# Changing a minibinder against a cyanobacterial SlmA-like protein

The surface we set out to cover was mostly helical: a stretch of hydrophobic side chains, bordered by charged and polar ones and by the loop that begins the chain. It belonged to a tetracycline repressor SlmA-like C-terminal domain-containing protein from Cyanophyceae.

Here is the target sequence: MVRLSWTGTPLEIAIPELIRAVIAAHAINPRLHQVLNEEIPRSERLQQMQQAEERIAGLLRAYLERWNSRIHPSNLEMTVFILGRTVESLCHSAVIEHPDFVIDSQFEQEVSNLLLSYLVGKPLLNADLKP

And here is the starting binder, 94 residues long: GSEKILEIFKKIEKAFDEAEELYEKIEELGKLSLRGFFAYFYALKLFVSADKYKEIKKDSEDNEETEEILEEVLESVEKIRKILQEELEEVEEE

Predicted starting complex, target first:
Amino acid sequence: MVRLSWTGTPLEIAIPELIRAVIAAHAINPRLHQVLNEEIPRSERLQQMQQAEERIAGLLRAYLERWNSRIHPSNLEMTVFILGRTVESLCHSAVIEHPDFVIDSQFEQEVSNLLLSYLVGKPLLNADLKP
Amino acid sequence: GSEKILEIFKKIEKAFDEAEELYEKIEELGKLSLRGFFAYFYALKLFVSADKYKEIKKDSEDNEETEEILEEVLESVEKIRKILQEELEEVEEE
């Protein structure tokens, strides 16, 4: 179990656990993602949703700051946005288009490797070009 | 009828409130996990989405479909409550 006070946990453990947690949440009832409008209008609970979103974004930012020497992206605000949207989009699309992926450990592994490669891998754009 | 839709929605709200209480207890212990957090966040999304869904469908003549969807939401929120209950029990054993 990886706790939200997770900043001491290495990337190779923390990222897969994050992916596992997001996938498990989406897998509870995939049909509901097709039927319910997930873009939330005014609700008395809107502030609670915003607070929860801000909390995980802040925790992820603190995590990346702790592991800054191992990651290549320098703009952490943008990096947190990219990570969150990538995971949510892949999980949401999987529950709609490929629900078999949400129970397949290979999907979990592939998404984890995607994020780890992004964070730890060399940037190919703006790389120092030599003749 | 519309009374049954509101009855199911009240059950959803009760189930969500129970899940939120468990979530808050785990958080007070400082032991909330990633799994527990995303389970709670999904329960919150389900509750808010169900509230909107029932309002959109209140003038619909197909109450049976609406009742079925709300029952699925209830079942899902109850599964999330169980997940949070298990996490609370696990962290209290530590």

Every structure and every verdict on binding came from computation, with nothing measured. Each mutant was built from and compared with the best design so far, which I will call the parent.

## Leucine 34 to asparagine

We began in the binder's second helix, where Leu34 touched target Val2, Leu4, Trp6, Glu17 and Leu18 and made a backbone hydrogen bond with Val2. With asparagine there, predicted affinity was about the same, so the parent stayed. Asn34 kept only target Trp6, now with a hydrogen bond, which may have offset the lost contacts.

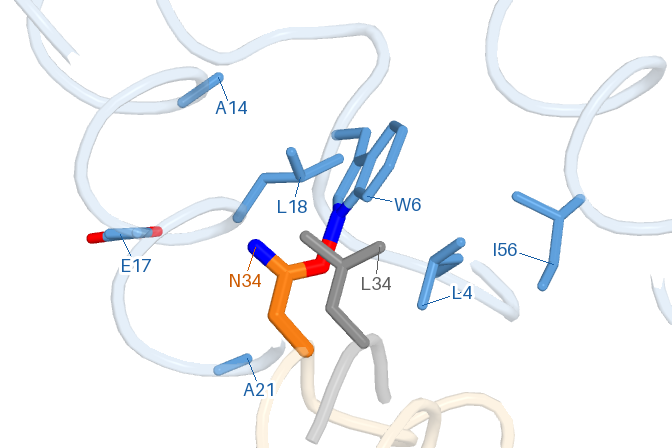
Leucine 34 (gray) to asparagine (orange), with target residues in blue, including Leu4, Trp6 and Leu18. Dashes in these pictures mark polar contacts in a single prediction; the text goes by what most predictions agree on, which may be fewer bonds.

## Arginine 35 to leucine

One step along, binder Arg35 only grazed target Ala21. Changing it to leucine left predicted affinity essentially unchanged, and we kept arginine. Leucine merely brushed target Ala21 and Ala24, so the position was probably too peripheral to matter.

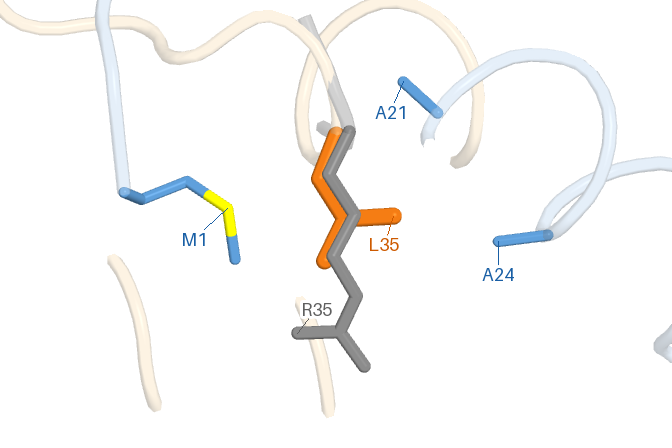
Arginine 35 to leucine, beside target Met1, Ala21 and Ala24.

## Phenylalanine 41 to glutamate

In the same helix, binder Phe41 lay against target Ala52 and Glu53. With glutamate, predicted affinity was far higher, and this mutant became the parent. Glu41 formed a salt bridge with target Arg55, while binder Phe38 reached target Leu59. An acid probably suited this charged edge better than a ring did.

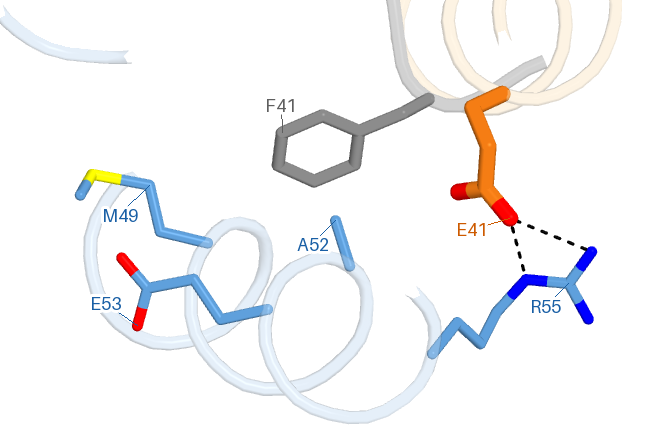
Phenylalanine 41 to glutamate, with target Ala52, Glu53 and Arg55.

## Phenylalanine 37 to glutamate

A helical turn away, binder Phe37 rested on target Arg55, Ile56 and Leu59. Glutamate here gave lower predicted affinity and was dropped. It paired with target Arg55, but let go of Ile56, and binder Glu41 lost its own bridge. The acids may have competed, with the new charge also sitting poorly beside hydrophobic residues.

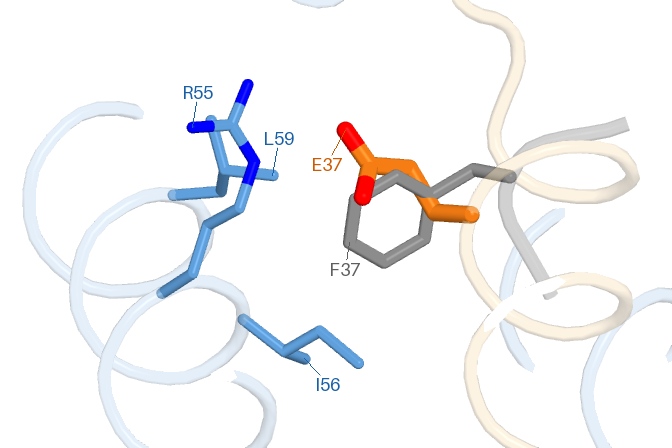
Phenylalanine 37 to glutamate, near target Arg55, Ile56 and Leu59.

## Phenylalanine 38 to tyrosine

Next door, binder Phe38 sat among target Leu18, Ala21, Val22, Ile56 and Leu59. Tyrosine made no real difference to predicted affinity, and the parent stood. It retained all those neighbours except Leu59, suggesting that the ring still filled the site and the hydroxyl added little.

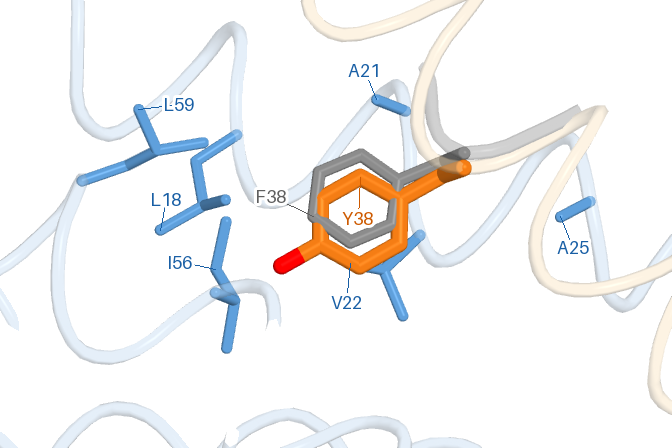
Phenylalanine 38 to tyrosine, among target Leu18, Ala21, Val22, Ile56 and Leu59.

## Leucine 34 to tryptophan and tyrosine 42 to phenylalanine

These changes came together. Binder Leu34 now touched target Trp6, Glu17 and Leu18, while binder Tyr42 met target Ala25 and Ile28. Predicted affinity was lower, and neither change was kept. Trp34 traded target Trp6 for Leu59 and Leu60, and Phe42 held the same partners as tyrosine. This mutant alone could not tell us which change was responsible.

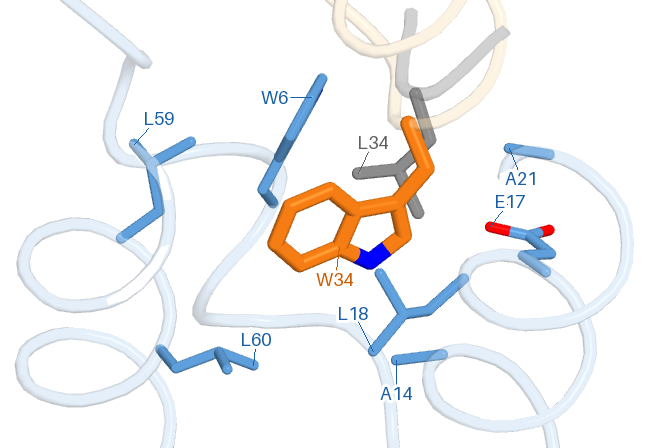
Leucine 34 to tryptophan, with target Trp6, Glu17, Leu18, Leu59 and Leu60.

## Phenylalanine 37 to isoleucine

We returned to binder Phe37, against target Arg55, Ile56 and Leu59. With isoleucine, predicted affinity held level, so phenylalanine remained. Ile37 still touched target Ile56 and Leu59. Taken with the glutamate mutant, this suggested that hydrophobic character mattered here more than a ring.

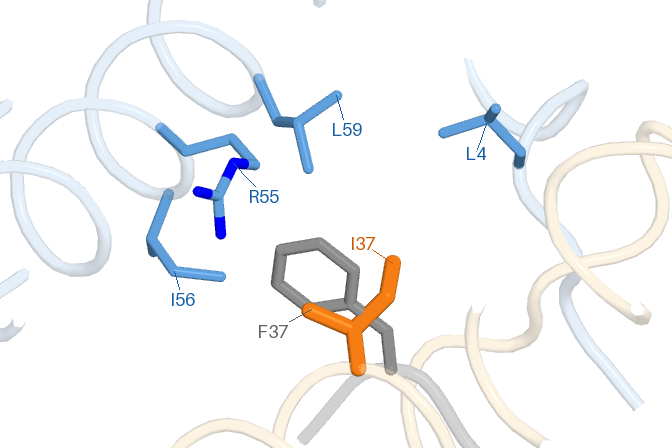
Phenylalanine 37 to isoleucine, beside target Arg55, Ile56 and Leu59.

## Glutamate 72 to tyrosine

Over in the third helix, binder Glu72 hydrogen-bonded to target Asn29, formed a salt bridge with Arg31 and touched Leu32. Tyrosine gave far lower predicted affinity and was discarded. Only the Leu32 contact survived. The bulky, neutral ring apparently could not replace the carboxylate's polar interactions.

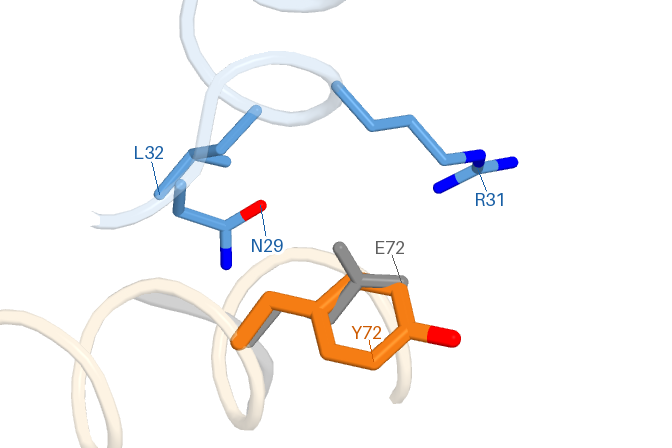
Glutamate 72 to tyrosine, facing target Asn29, Arg31 and Leu32.

## Leucine 34 to tryptophan and glutamate 41 to tyrosine

Here binder Leu34, against target Trp6, Glu17 and Leu18, changed along with binder Glu41, the partner of target Arg55. Predicted affinity was much lower, and the parent stayed. Trp34 touched target Leu4, Trp6 and Leu18, while Tyr41 met Ala52 and hydrogen-bonded to Glu53. Giving up Glu41's salt bridge was a plausible cause, though the tyrosine was never tested alone.

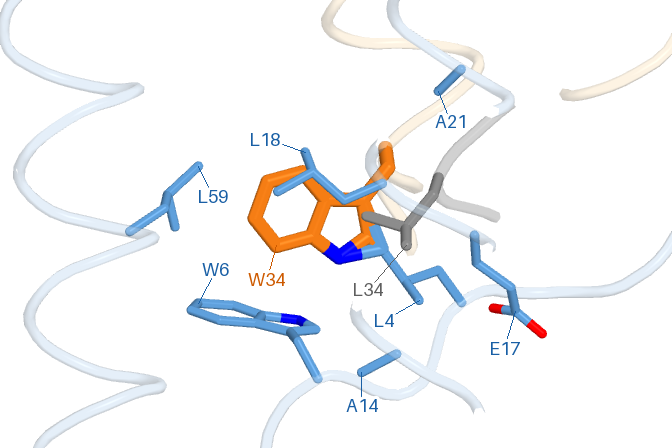
Leucine 34 to tryptophan, near target Leu4, Trp6 and Leu18.

## Glutamate 72 to threonine

Binder Glu72, with its links to target Asn29, Arg31 and Leu32, next became threonine. Predicted affinity came out lower, so glutamate stayed. Like tyrosine, threonine kept only Leu32. A small residue had failed to help too, pointing to the missing polar interactions rather than bulk alone.

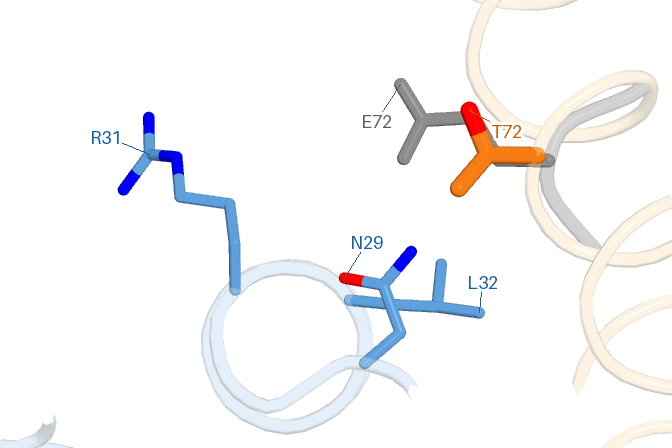
Glutamate 72 to threonine, with target Asn29, Arg31 and Leu32.

## Tyrosine 42 to phenylalanine

Now binder Tyr42, lying on target Ala25 and Ile28, changed by itself. The mutant had lower predicted affinity and was set aside. Phe42 kept both neighbours and added target His33, so its own contacts did not explain the drop, although binder Glu72 lost its bond to target Asn29. Removing this hydroxyl could have accounted for the earlier paired result.

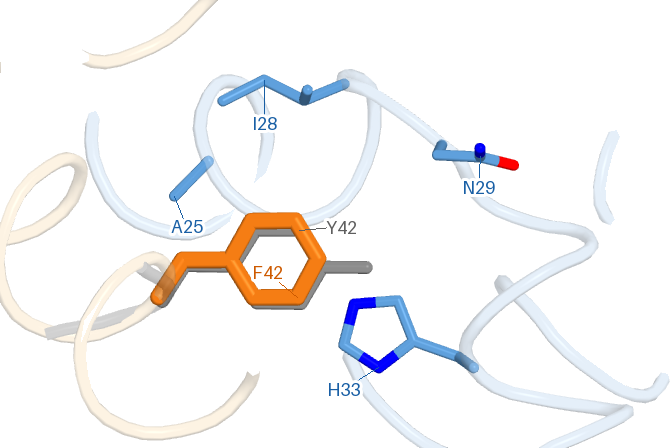
Tyrosine 42 to phenylalanine, beside target Ala25, Ile28, Asn29 and His33.

## Isoleucine 69 to phenylalanine

In the third helix, binder Ile69 touched target Val35. Phenylalanine led to lower predicted affinity, and we kept isoleucine. The ring added target Leu32 and Leu36, but binder Tyr53 lost its hold on Leu36. The larger side chain may simply have displaced a useful neighbour.

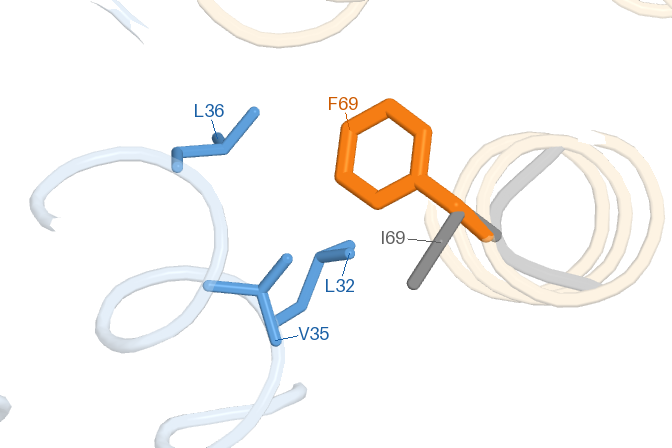
Isoleucine 69 to phenylalanine, against target Leu32, Val35 and Leu36.

## Tyrosine 40 to leucine

Back in the second helix, binder Tyr40 made only glancing contact with target Arg55. With leucine, predicted affinity was higher, giving us a new parent. Leu40 had no consistent target contact, while binder Tyr42 shifted from target Ile28 to His26. The contacts offered no clear explanation, and the effect may have been indirect, since leucine favors helices.

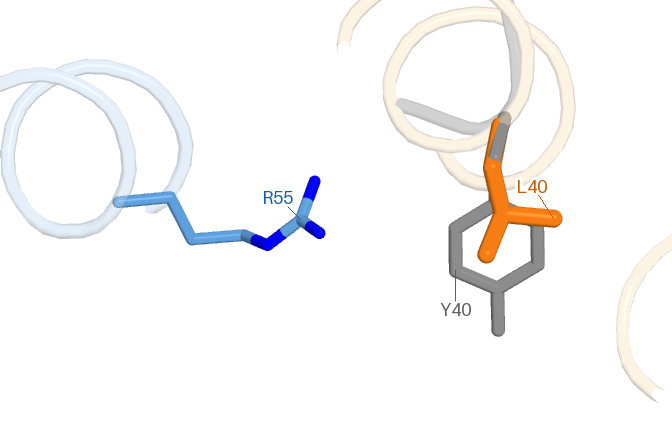
Tyrosine 40 to leucine, near target Arg55.

## Leucine 34 to tryptophan

On this parent, binder Leu34 still met target Trp6, Glu17 and Leu18. Tryptophan alone left predicted affinity about where it was, and was not adopted. It exchanged target Trp6 for Leu4 and Leu59. The position seemed tolerant, which cast suspicion on the other change in each earlier pair, although those had a different parent.

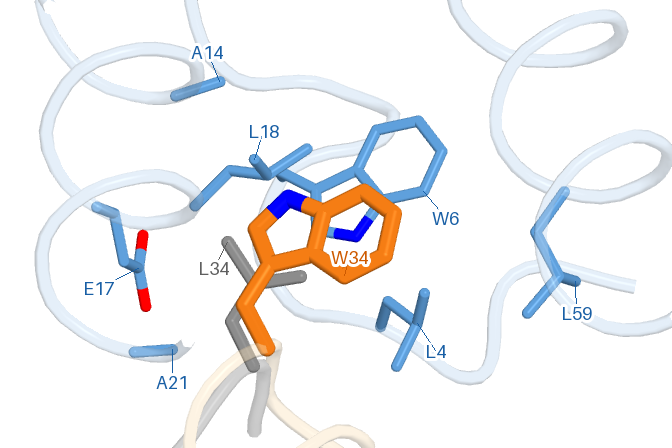
Leucine 34 to tryptophan, among target Leu4, Trp6, Glu17, Leu18 and Leu59.

## Alanine 39 to methionine and glutamate 72 to aspartate

Binder Ala39, in the second helix, had no lasting target contact, while binder Glu72 engaged target Asn29, Arg31 and Leu32. Changed together, they gave higher predicted affinity, and both went forward. Met39 reached target Ala24, Ala25 and Ile28. Asp72 lost the Arg31 bridge but kept Leu32 and the hydrogen bond to Asn29, which binder Ser76 now also bonded. New hydrophobic contact, better hydrogen bonding or both may have helped; we could not separate them.

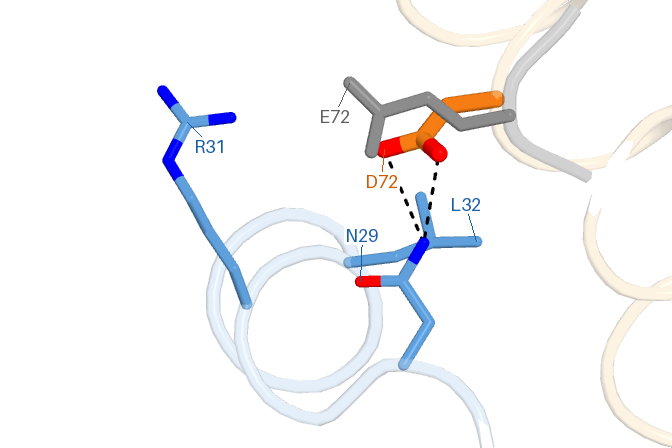
Glutamate 72 to aspartate, with target Asn29, Arg31 and Leu32.

## Serine 49 to glycine

Farther down the second helix, binder Ser49 touched target Leu36 and hydrogen-bonded to Gln48. Predicted affinity was lower with glycine, so serine stayed. Gly49 only skimmed target Leu36 and Ile40. The lost hydrogen bond and glycine's tendency to loosen helices could both have contributed.

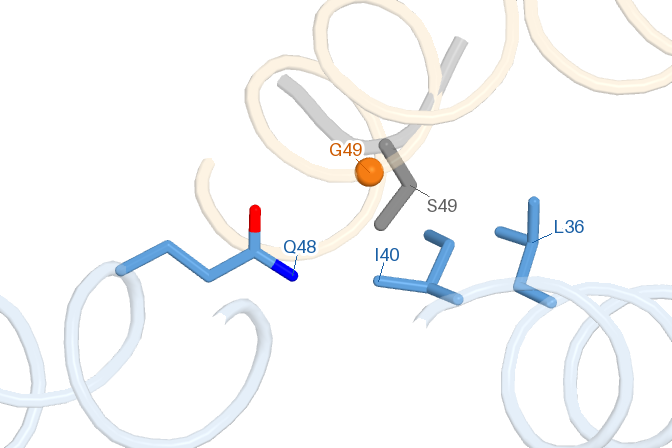
Serine 49 to glycine, near target Leu36, Ile40 and Gln48.

## Phenylalanine 38 to isoleucine

Binder Phe38 still nestled among target Leu18, Ala21, Val22, Ile56 and Leu59. Isoleucine brought lower predicted affinity and was not kept. It lost Leu59, but so had tyrosine without penalty. More likely, the smaller, branched side chain filled the site less well than a ring.

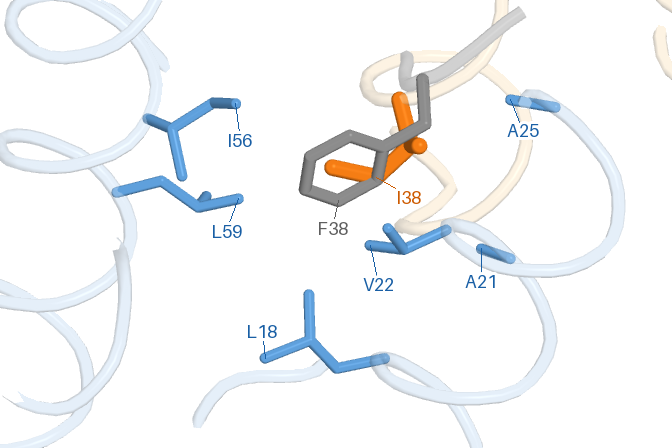
Phenylalanine 38 to isoleucine, among target Leu18, Ala21, Val22, Ile56 and Leu59.

## What this target wanted

The best design carried alanine 39 to methionine, tyrosine 40 to leucine, phenylalanine 41 to glutamate and glutamate 72 to aspartate. Its predicted affinity was far higher than that of the starting binder.

Here is its sequence: GSEKILEIFKKIEKAFDEAEELYEKIEELGKLSLRGFFMLEYALKLFVSADKYKEIKKDSEDNEETEEILEDVLESVEKIRKILQEELEEVEEE

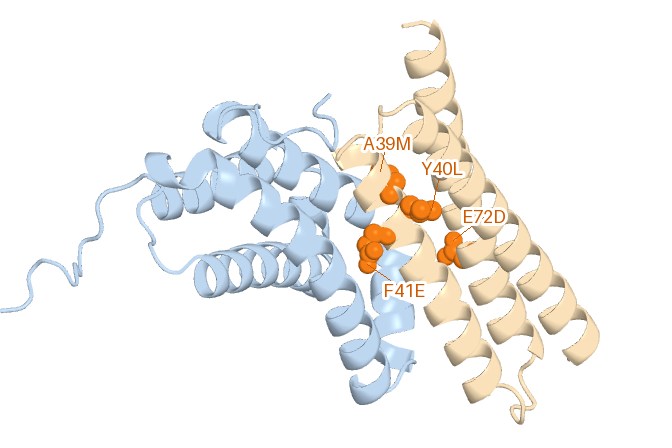
The final complex, with the target pale blue, the binder pale orange and the side chains that differ from the start as orange spheres.

So what did the predictions favor? The binder's second helix carried much of the interface. It needed an aromatic ring at 38, over target Leu18, Val22 and Ile56, and a hydrophobic side chain at 37, beside target Leu59. Tyrosine was preferred at 42, where it hydrogen-bonded to target His33 in the best design, and leucine at 40, for unclear reasons. Positions 34 and 35 were forgiving.

Around that core, the predictions favored well-placed polar groups: glutamate at binder position 41 for target Arg55, serine at 49 for target Gln48, and an acid at 72 that could bond to target Asn29. Methionine 39, over target Ala24, Ala25 and Ile28, was supported only together with aspartate 72.

They argued against charge at binder position 37, isoleucine at 38, a ring at 41 or 69, removing the hydroxyl at 42, glycine at 49, and tyrosine or threonine at 72.